# A nanobody against a DUF7455 domain-containing protein

Our target is a DUF7455 domain-containing protein from the Terrabacteria group, with this sequence: MSMTTTHSPSETATAPELSSLDRCDSCGAQAYVRVRLQSGELFFCGHHASEVKLALAETAMEWLDETDRLIADESI

Our starting binder is a nanobody of 118 residues: QVQLVETGGGLVQAGGSLRLSCATSGFLDDSLRLGWYRQAPGKERELVASIFLRDLAMYADSVKGRFTISRDNAKNTISLEMNSLKPDDTAVYYCNIRSLLNRRDENWGQGTQVTVSS

Structure prediction before any mutation:
Amino acid sequence: MSMTTTHSPSETATAPELSSLDRCDSCGAQAYVRVRLQSGELFFCGHHASEVKLALAETAMEWLDETDRLIADESI
Amino acid sequence: QVQLVETGGGLVQAGGSLRLSCATSGFLDDSLRLGWYRQAPGKERELVASIFLRDLAMYADSVKGRFTISRDNAKNTISLEMNSLKPDDTAVYYCNIRSLLNRRDENWGQGTQVTVSS
């Protein structure tokens, strides 16, 4: 099946928005989550995104979550 | 632009405490991420603690429960309270401010040495 090996945001053939240059604002590891706030943007790895999700719930205007890429990453 | 001056470093015995302060020349607001980094000899600089959205603090796992970052808006200062210090905490500590609106807009202090003897 043409979609079995890829979990990118492919509903509209959109490439991932986050790259290895995007670093977690809590630990510096690669970020897989971006949170847009009125005051700017924060980036988090999967671990720290889960820690802040409740705290940011009322403040976040957009929550981009690309952690699916961790599951699809065969290079573990 | 924004000037950052760290103070409070020094020599301390293992198990001891230190409080670092970072005086800022600029206004602190919700558009900034405030942080403390450290760099030990032969190692890469690492983020130790950060604070944003006025009071949401995050910590590296290696210091969680021992270090506390805070900000004092009246004094335009960022602080790092360090307790239960270990020799592995020996490093130069840097204060950092980064814009959440433009991440390339980043400012660093000159650093303050913390040395923890066993």
């Amino acid at each position: 099946m043409s979609m079995t090996t890829t979990h990118s945001p492919s509903e509209t053939a959109t490439a991932p928005e986050l790259s290895s240059l995007d670093r977690c604002d809590s630990c510096g590891a690669q970020a897989y989550v971006r949170v847009r706030l009125q005051s700017g943007e924060l980036f988090f790895c999967g671990h720290h995104a889960s820690e802040v999700k409740l705290a940011l719930a009322e403040t976040a205007m957009e929550w981009l979550d690309e952690t699916d890429r961790l599951i699809a990453d065969e290079s573990i | 632009q924004v000037q950052l001056v760290e103070t409070g470093g020094g020599l301390v015995q293992a198990g001891g405490s230190l409080r670092l302060s970072c005086a800022t020349s600029g206004f602190l607001d919700d558009s900034l991420r405030l942080g403390w980094y450290r760099q030990a000899p032969g190692k890469e600089r690492e983020l130790v603690a950060s604070i944003f959205l006025r009071d949401l603090a995050m910590y590296a796992d290696s210091v969680k429960g021992r270090f506390t970052i805070s900000r004092d808006n009246a004094k335009n200062t960022i602080s790092l309270e360090m307790n239960s210090l270990k020799p592995d905490d020996t490093a130069v500590y840097y204060c950092n401010i980064r814009s959440l609106l433009n991440r390339r807009d980043e400012n660093w202090g000159q650093g303050t040495q913390v040395t923890v003897s066993s």

The site on the target combines a loop from Arg23 to Gly28, another from Leu37 to Gly40, a strand from Glu41 to Phe44, and the helical residues His48, Glu51, Val52, Ala55 and Leu56. Numbering runs sequentially along each chain and follows no antibody scheme.

All the structures and binding effects here are computed, not measured. We compare each variant with the best design so far, beginning with the starting nanobody, which cannot be placed on the target with confidence.

## The CDR2 and CDR3 loops

We begin with R103Y in the binder's CDR3, which leaves predicted binding about the same. An aromatic ring replaces a positive charge, but neither design has a reliable placement, so there are no contacts to compare. We keep Arg103.

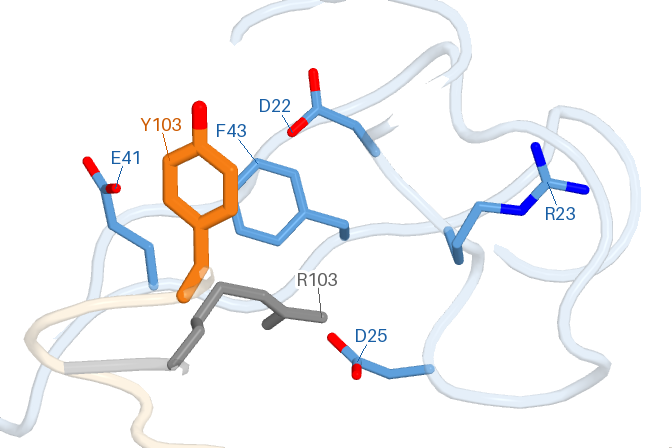
R103Y near the target's Asp25, Glu41 and Phe43, with the old side chain in gray, the new one in orange and target residues in blue. Throughout, dashed lines are the polar contacts of just the one model drawn; the text follows the consensus of the predictions, so the two can differ.

L56I, in CDR2, is predicted to make little difference. The side chain stays hydrophobic while its branch moves closer to the backbone. The complex remains too uncertain to interpret, and Leu56 stays.

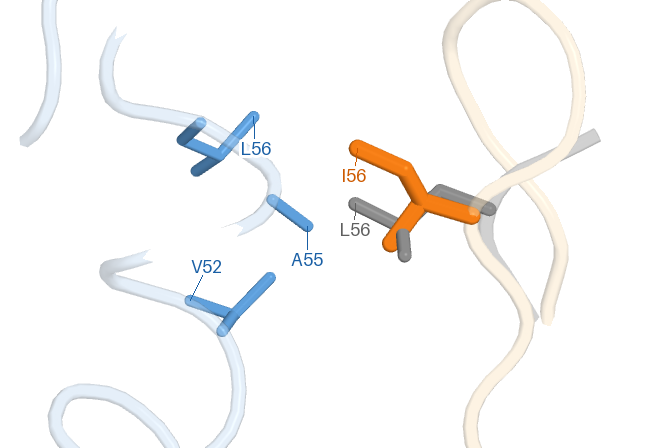
L56I with the target's Val52, Ala55 and Leu56.

With S50D, also in CDR2, predicted binding is essentially unchanged. A small hydroxyl gives way to a negative carboxylate, but without a trustworthy arrangement we cannot say what either group meets. We retain Ser50.

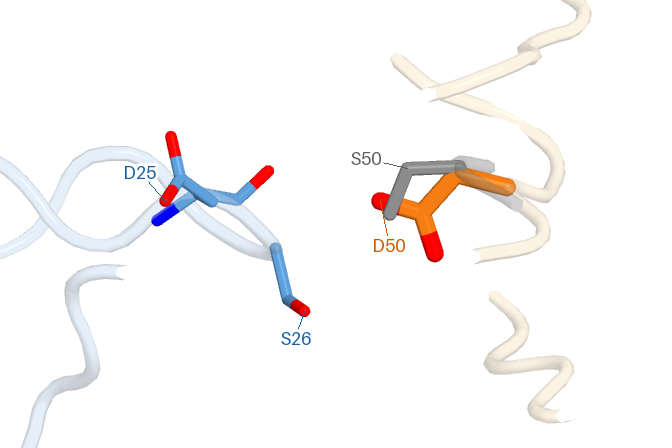
S50D beside the target's Asp25 and Ser26.

R98L, in CDR3, is predicted to boost binding. The nanobody now settles into a credible position, although Leu98 itself only grazes the target's Asp25. So faint a contact does not explain the gain; perhaps removing the long, charged arginine lets neighboring residues fit against the target. This becomes the best design so far.

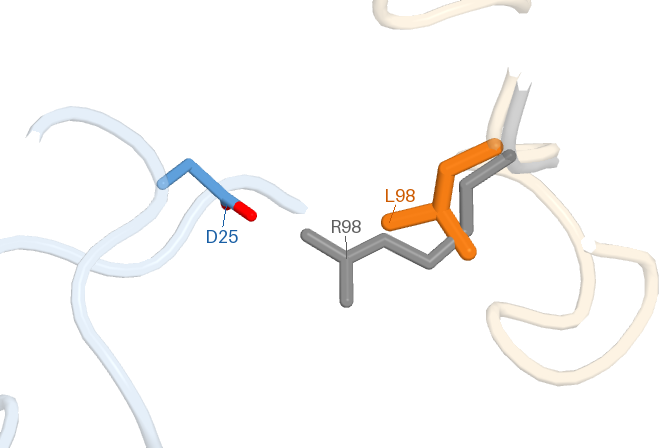
R98L near the target's Asp25.

Further along CDR3, L101E is predicted to be tolerated. The binder's Leu101 packs against the target's Ser39, whereas glutamate only brushes Ser39 and Gly40. Trading packing for a charge costs little, which suggests a position open to solvent. With nothing gained, we keep the leucine.

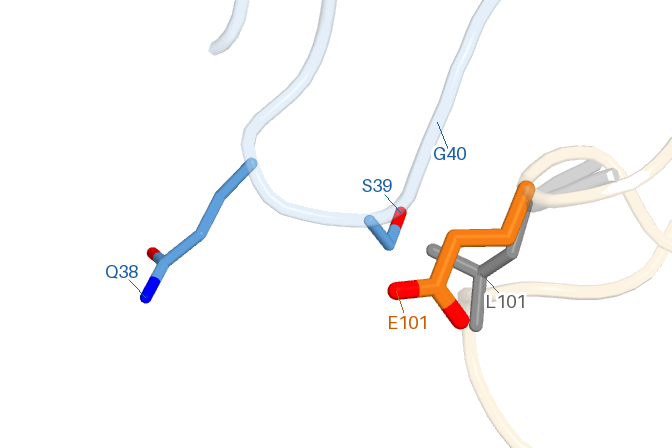
L101E beside the target's Gln38, Ser39 and Gly40.

## CDR2 and the helical surface

L56E, in CDR2, is predicted to diminish binding sharply. The binder's Leu56 lies against the target's Ala55 and Leu56, and with glutamate there the nanobody loses its defined placement. Those nonpolar neighbors offer a carboxylate nothing in exchange for the water it would shed, a likely reason for the loss. We discard the variant.

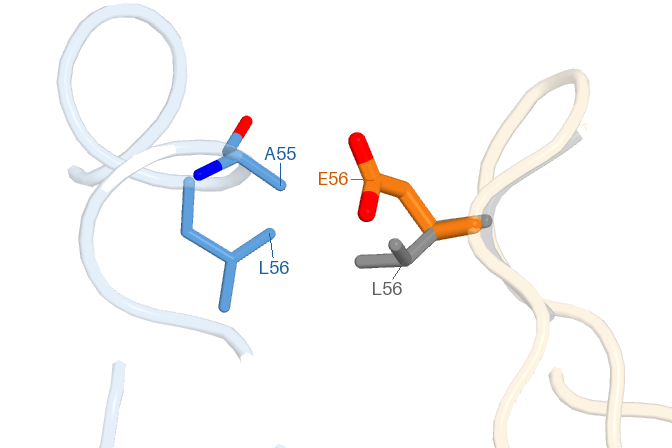
L56E laid onto the earlier design's pose, with the target's Ala55 and Leu56.

Nearby in CDR2, M58F is computed to be favorable. Methionine packs against the target's Ser26, His48, Glu51 and Val52, and phenylalanine keeps all but Glu51. A flat, rigid ring may suit this meeting of loop and helix better than a flexible chain.

The surroundings shift too. The binder's Arg33 gains a hydrogen bond to the backbone of the target's Asp25, and its Leu53 packs on the target's Leu42. Meanwhile, the binder's Leu47 loses its packing on Ser26, and its Leu56 draws away from the target's Ala55 and Leu56. The benefit may therefore involve the whole interface resettling. We carry Phe58 forward alongside Leu98.

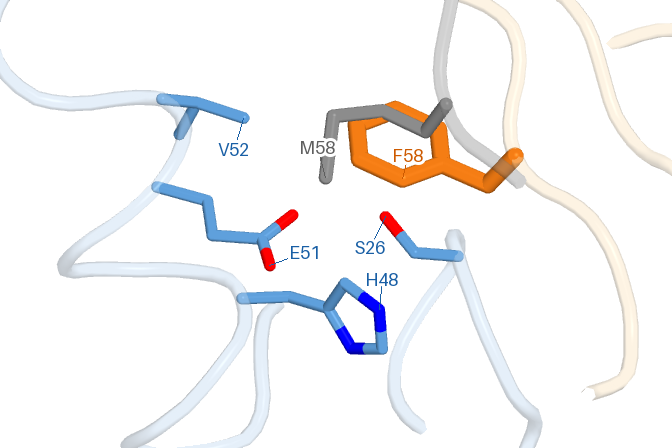
M58F among the target's Ser26, His48, Glu51 and Val52.

## Around the target's Asp25 and Glu41

We try S50D again on this design, and predicted binding is far weaker. The binder's Ser50 hydrogen-bonds to the backbone of the target's Asp25 and Ser26; with aspartate, no reliable complex emerges. Aspartate cannot donate a hydrogen bond as serine does, and it would bring negative charge close to Asp25. The same substitution was neutral earlier, presumably because there was no settled interface to disturb. Ser50 stays.

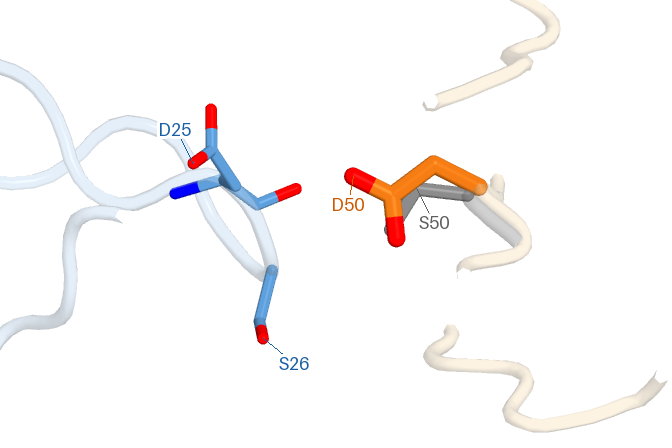
S50D laid onto the earlier design's pose, with the target's Asp25 and Ser26.

R103I, in CDR3, is predicted to be severely damaging. The binder's Arg103 forms a salt bridge with the target's Asp25, hydrogen-bonds to the backbone of Glu41 and packs on Phe43. Isoleucine lacks the charge, the hydrogen-bond donors and the reach, which probably explains why the placement becomes uncertain. We keep arginine, noting that the neutral result with tyrosine came before these contacts were established.

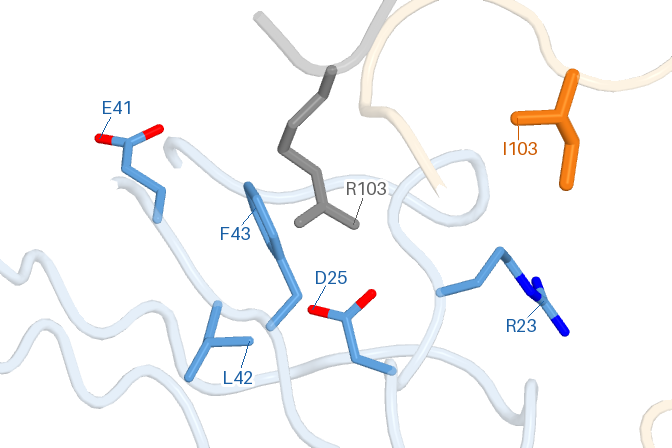
R103I laid onto the earlier design's pose, with the target's Asp25, Glu41 and Phe43.

For L100V, also in CDR3, predicted binding is much weaker. The binder's Leu100 packs on the target's Gly40 and Leu42 while its backbone hydrogen-bonds to that of Glu41. Valine leaves the nanobody without a dependable position. It has the same backbone groups, so the likely problem is the fit of its shorter side chain, which branches earlier. We retain Leu100.

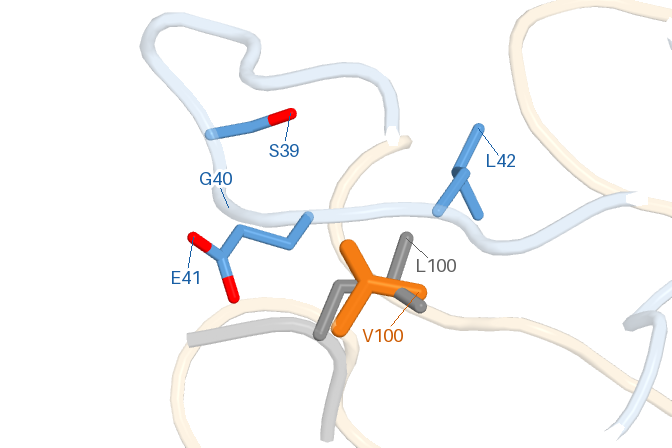
L100V with the target's Ser39, Gly40, Glu41 and Leu42.

## CDR1 and the target's Ser39

In CDR1, D30Y is computed to be unfavorable. Aspartate and tyrosine both make only glancing contact with the target's Ser39, so the contacts do not account for the decline. The bulky ring may be awkward for the binder's own loop. Asp30 remains.

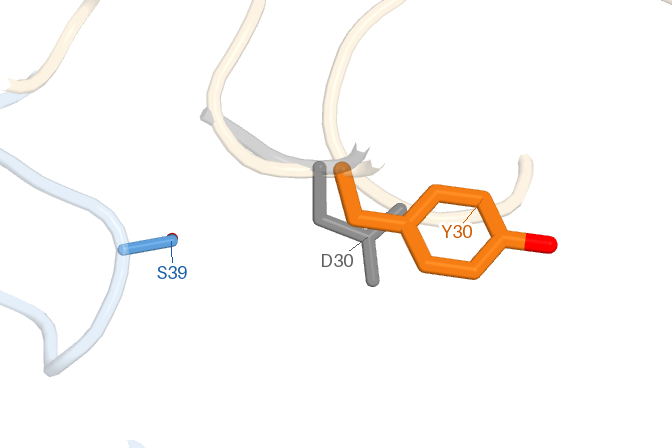
D30Y near the target's Ser39.

Next door, S31T leaves predicted binding roughly where it was. The binder's Ser31 just reaches the target's Ser39, and threonine, with its extra methyl group, packs against it. However, the binder's Leu101 loses its packing on the target's Gly40, so the changes may cancel. We stay with serine.

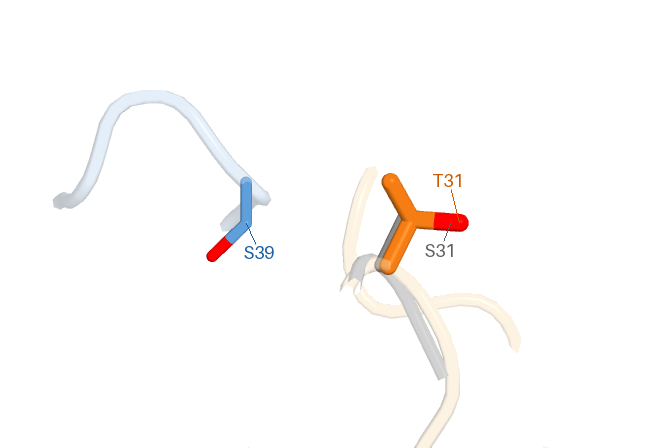
S31T beside the target's Ser39.

## The CDR2 face

F58K is predicted to diminish binding greatly. The binder's Phe58 rests on the target's Ser26, His48 and Val52, and the lysine variant has no convincing placement. Although the target's Glu51 offers an opposite charge nearby, a thin, charged chain seems a poor substitute for the ring's broad surface. Phe58 stays.

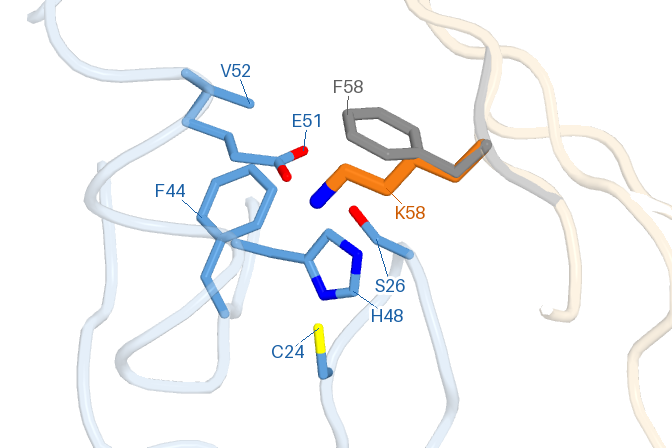
F58K laid onto the earlier design's pose, with the target's Ser26, His48, Glu51 and Val52.

At the same position, F58L is computed to be strongly unfavorable. Leucine still packs on the target's Ser26 and Val52 but misses His48. The binder's Arg33 loses its hydrogen bond to Asp25, its Leu53 leaves Leu42, and its Leu47 moves from Cys27 to Ser26. There are gains: the binder's Lys64 forms a salt bridge with Glu51, and its Leu56 packs on the target's Leu56. These apparently fail to compensate, so hydrophobicity alone seems insufficient here. We keep the ring.

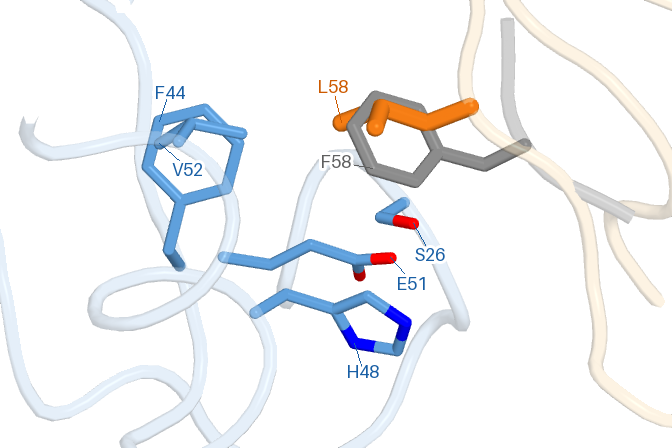
F58L among the target's Ser26, Phe44, His48, Glu51 and Val52.

L56M is predicted to be advantageous. In the best design so far, the binder's Leu56 makes only marginal contact with the target's Leu56, while methionine packs against the target's Val52. Its longer, unbranched side chain can plausibly bend toward a nonpolar surface that leucine misses. Met56 joins Phe58 and Leu98 in the design we take forward.

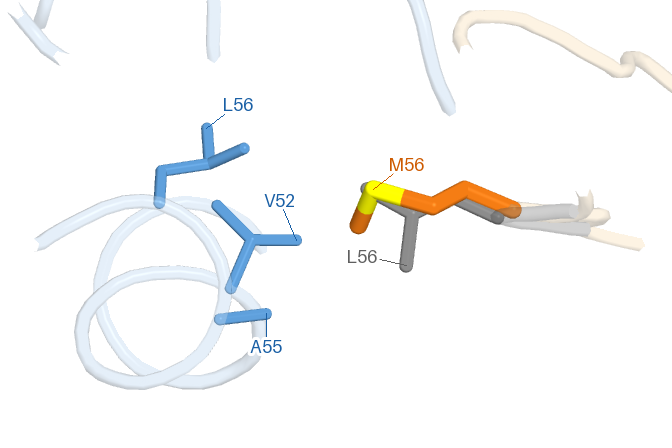
L56M with the target's Val52, Ala55 and Leu56.

With F52S, predicted binding is far weaker. The binder's Phe52 packs across the target's Asp25, Leu42 and Phe44, spanning loop and strand, and with serine we can no longer place the nanobody reliably. A small polar group probably leaves that largely hydrophobic patch uncovered. We retain Phe52.

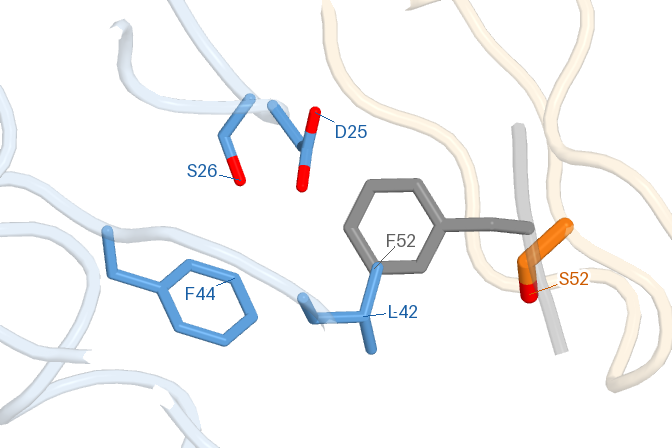
F52S laid onto the earlier design's pose, with the target's Asp25, Ser26, Leu42 and Phe44.

M56I is predicted to be very damaging. Isoleucine packs on the target's Ala55, where methionine reaches Val52. The binder's Leu47 gains packing on Ser26, but its Ser50 loses the hydrogen bond to that residue's backbone, and its Phe52 loses packing on Asp25. The stiffer, branched side chain may shift CDR2 against the target's loop, a cost that could not show when we tried isoleucine in the unsettled starting design. Met56 stays.

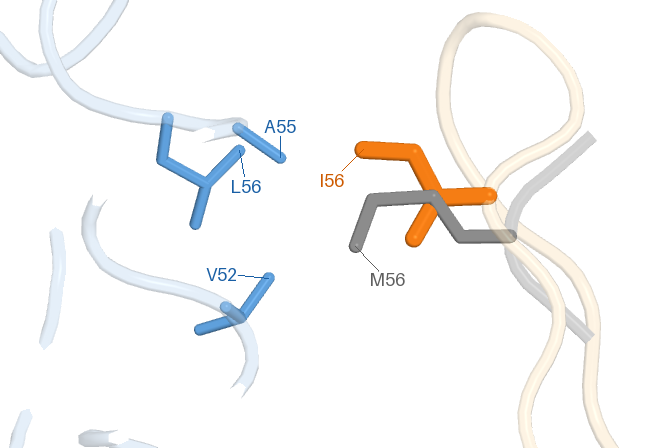
M56I with the target's Val52, Ala55 and Leu56.

## The target's Ser39 to Leu42

Back in CDR1, D30S is predicted to be tolerated. Serine, like aspartate, only skims the target's Ser39. The negative charge thus appears dispensable, which suggests that tyrosine's earlier cost came from its bulk. With no advantage to serine, we keep Asp30.

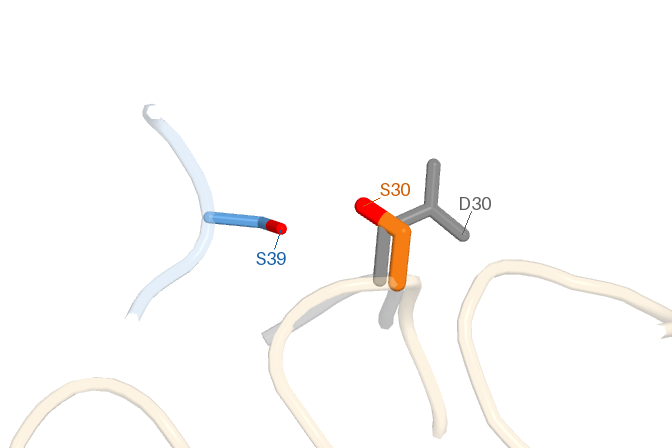
D30S near the target's Ser39.

In CDR3, L100H is predicted to diminish binding severely. Leucine's packing on the target's Gly40 and Leu42, and its backbone hydrogen bond with Glu41, give way to an uncertain complex. Histidine is flat and polar, and valine was nonpolar but short, so this position seems to need both leucine's shape and its hydrophobicity. Leu100 stays.

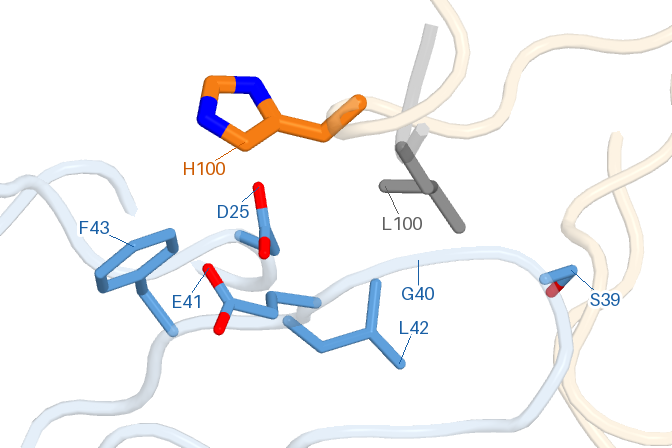
L100H with the target's Asp25 and Ser39 through Phe43.

## What this target wants from a binder

The best design overall carries R98L, M58F and L56M. Its predicted binding is far stronger than that of the starting nanobody, though confidence in the modelled interface is only moderate.

Here is its sequence: QVQLVETGGGLVQAGGSLRLSCATSGFLDDSLRLGWYRQAPGKERELVASIFLRDMAFYADSVKGRFTISRDNAKNTISLEMNSLKPDDTAVYYCNILSLLNRRDENWGQGTQVTVSS

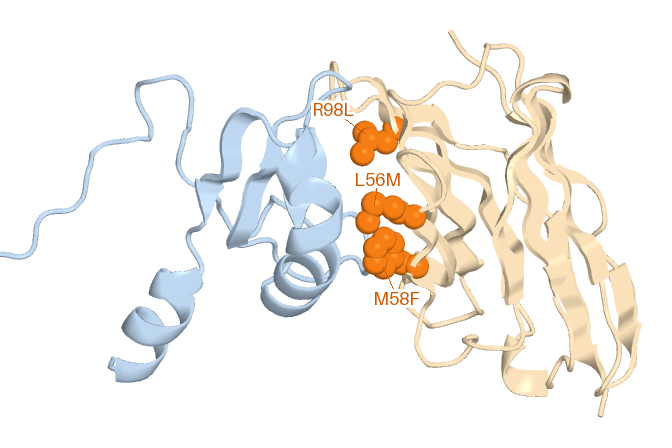
The whole final complex, with the target in pale blue, the binder in pale orange and the side chains that differ from the start as orange spheres.

Around the target's Asp25 and Ser26, the predictions favor well-placed polar groups on the binder: a small hydroxyl at position 50 to meet the backbone, and arginine at 103 to pair with Asp25 while reaching Glu41 and Phe43. Arg33 adds backbone hydrogen bonding, though it was never varied. Positive charge is not helpful everywhere, since leucine is favored over arginine at 98.

Across the strand and helical surface, the predictions favor nonpolar side chains of particular shapes. The binder's Phe52 covers the target's Leu42 and Phe44, Phe58 lies against Ser26, His48 and Val52, and flexible Met56 reaches Val52. Leu100 fits against Gly40 and Leu42 while pairing its backbone with Glu41. The binder's Leu47 and Leu53 also pack against the target, but remain untested. Near the target's Ser39 there is more freedom, with serine tolerated at binder position 30, threonine at 31 and glutamate at 101.

The predictions argue against negative charge at 50 or 56, a bulky ring at 30, giving up the aromatic rings at 52 and 58, and replacing Arg103 with a short hydrophobic residue. They also disfavor swaps that look conservative, such as valine at 100 or isoleucine for methionine at 56: at these positions, shape appears to matter as much as hydrophobicity.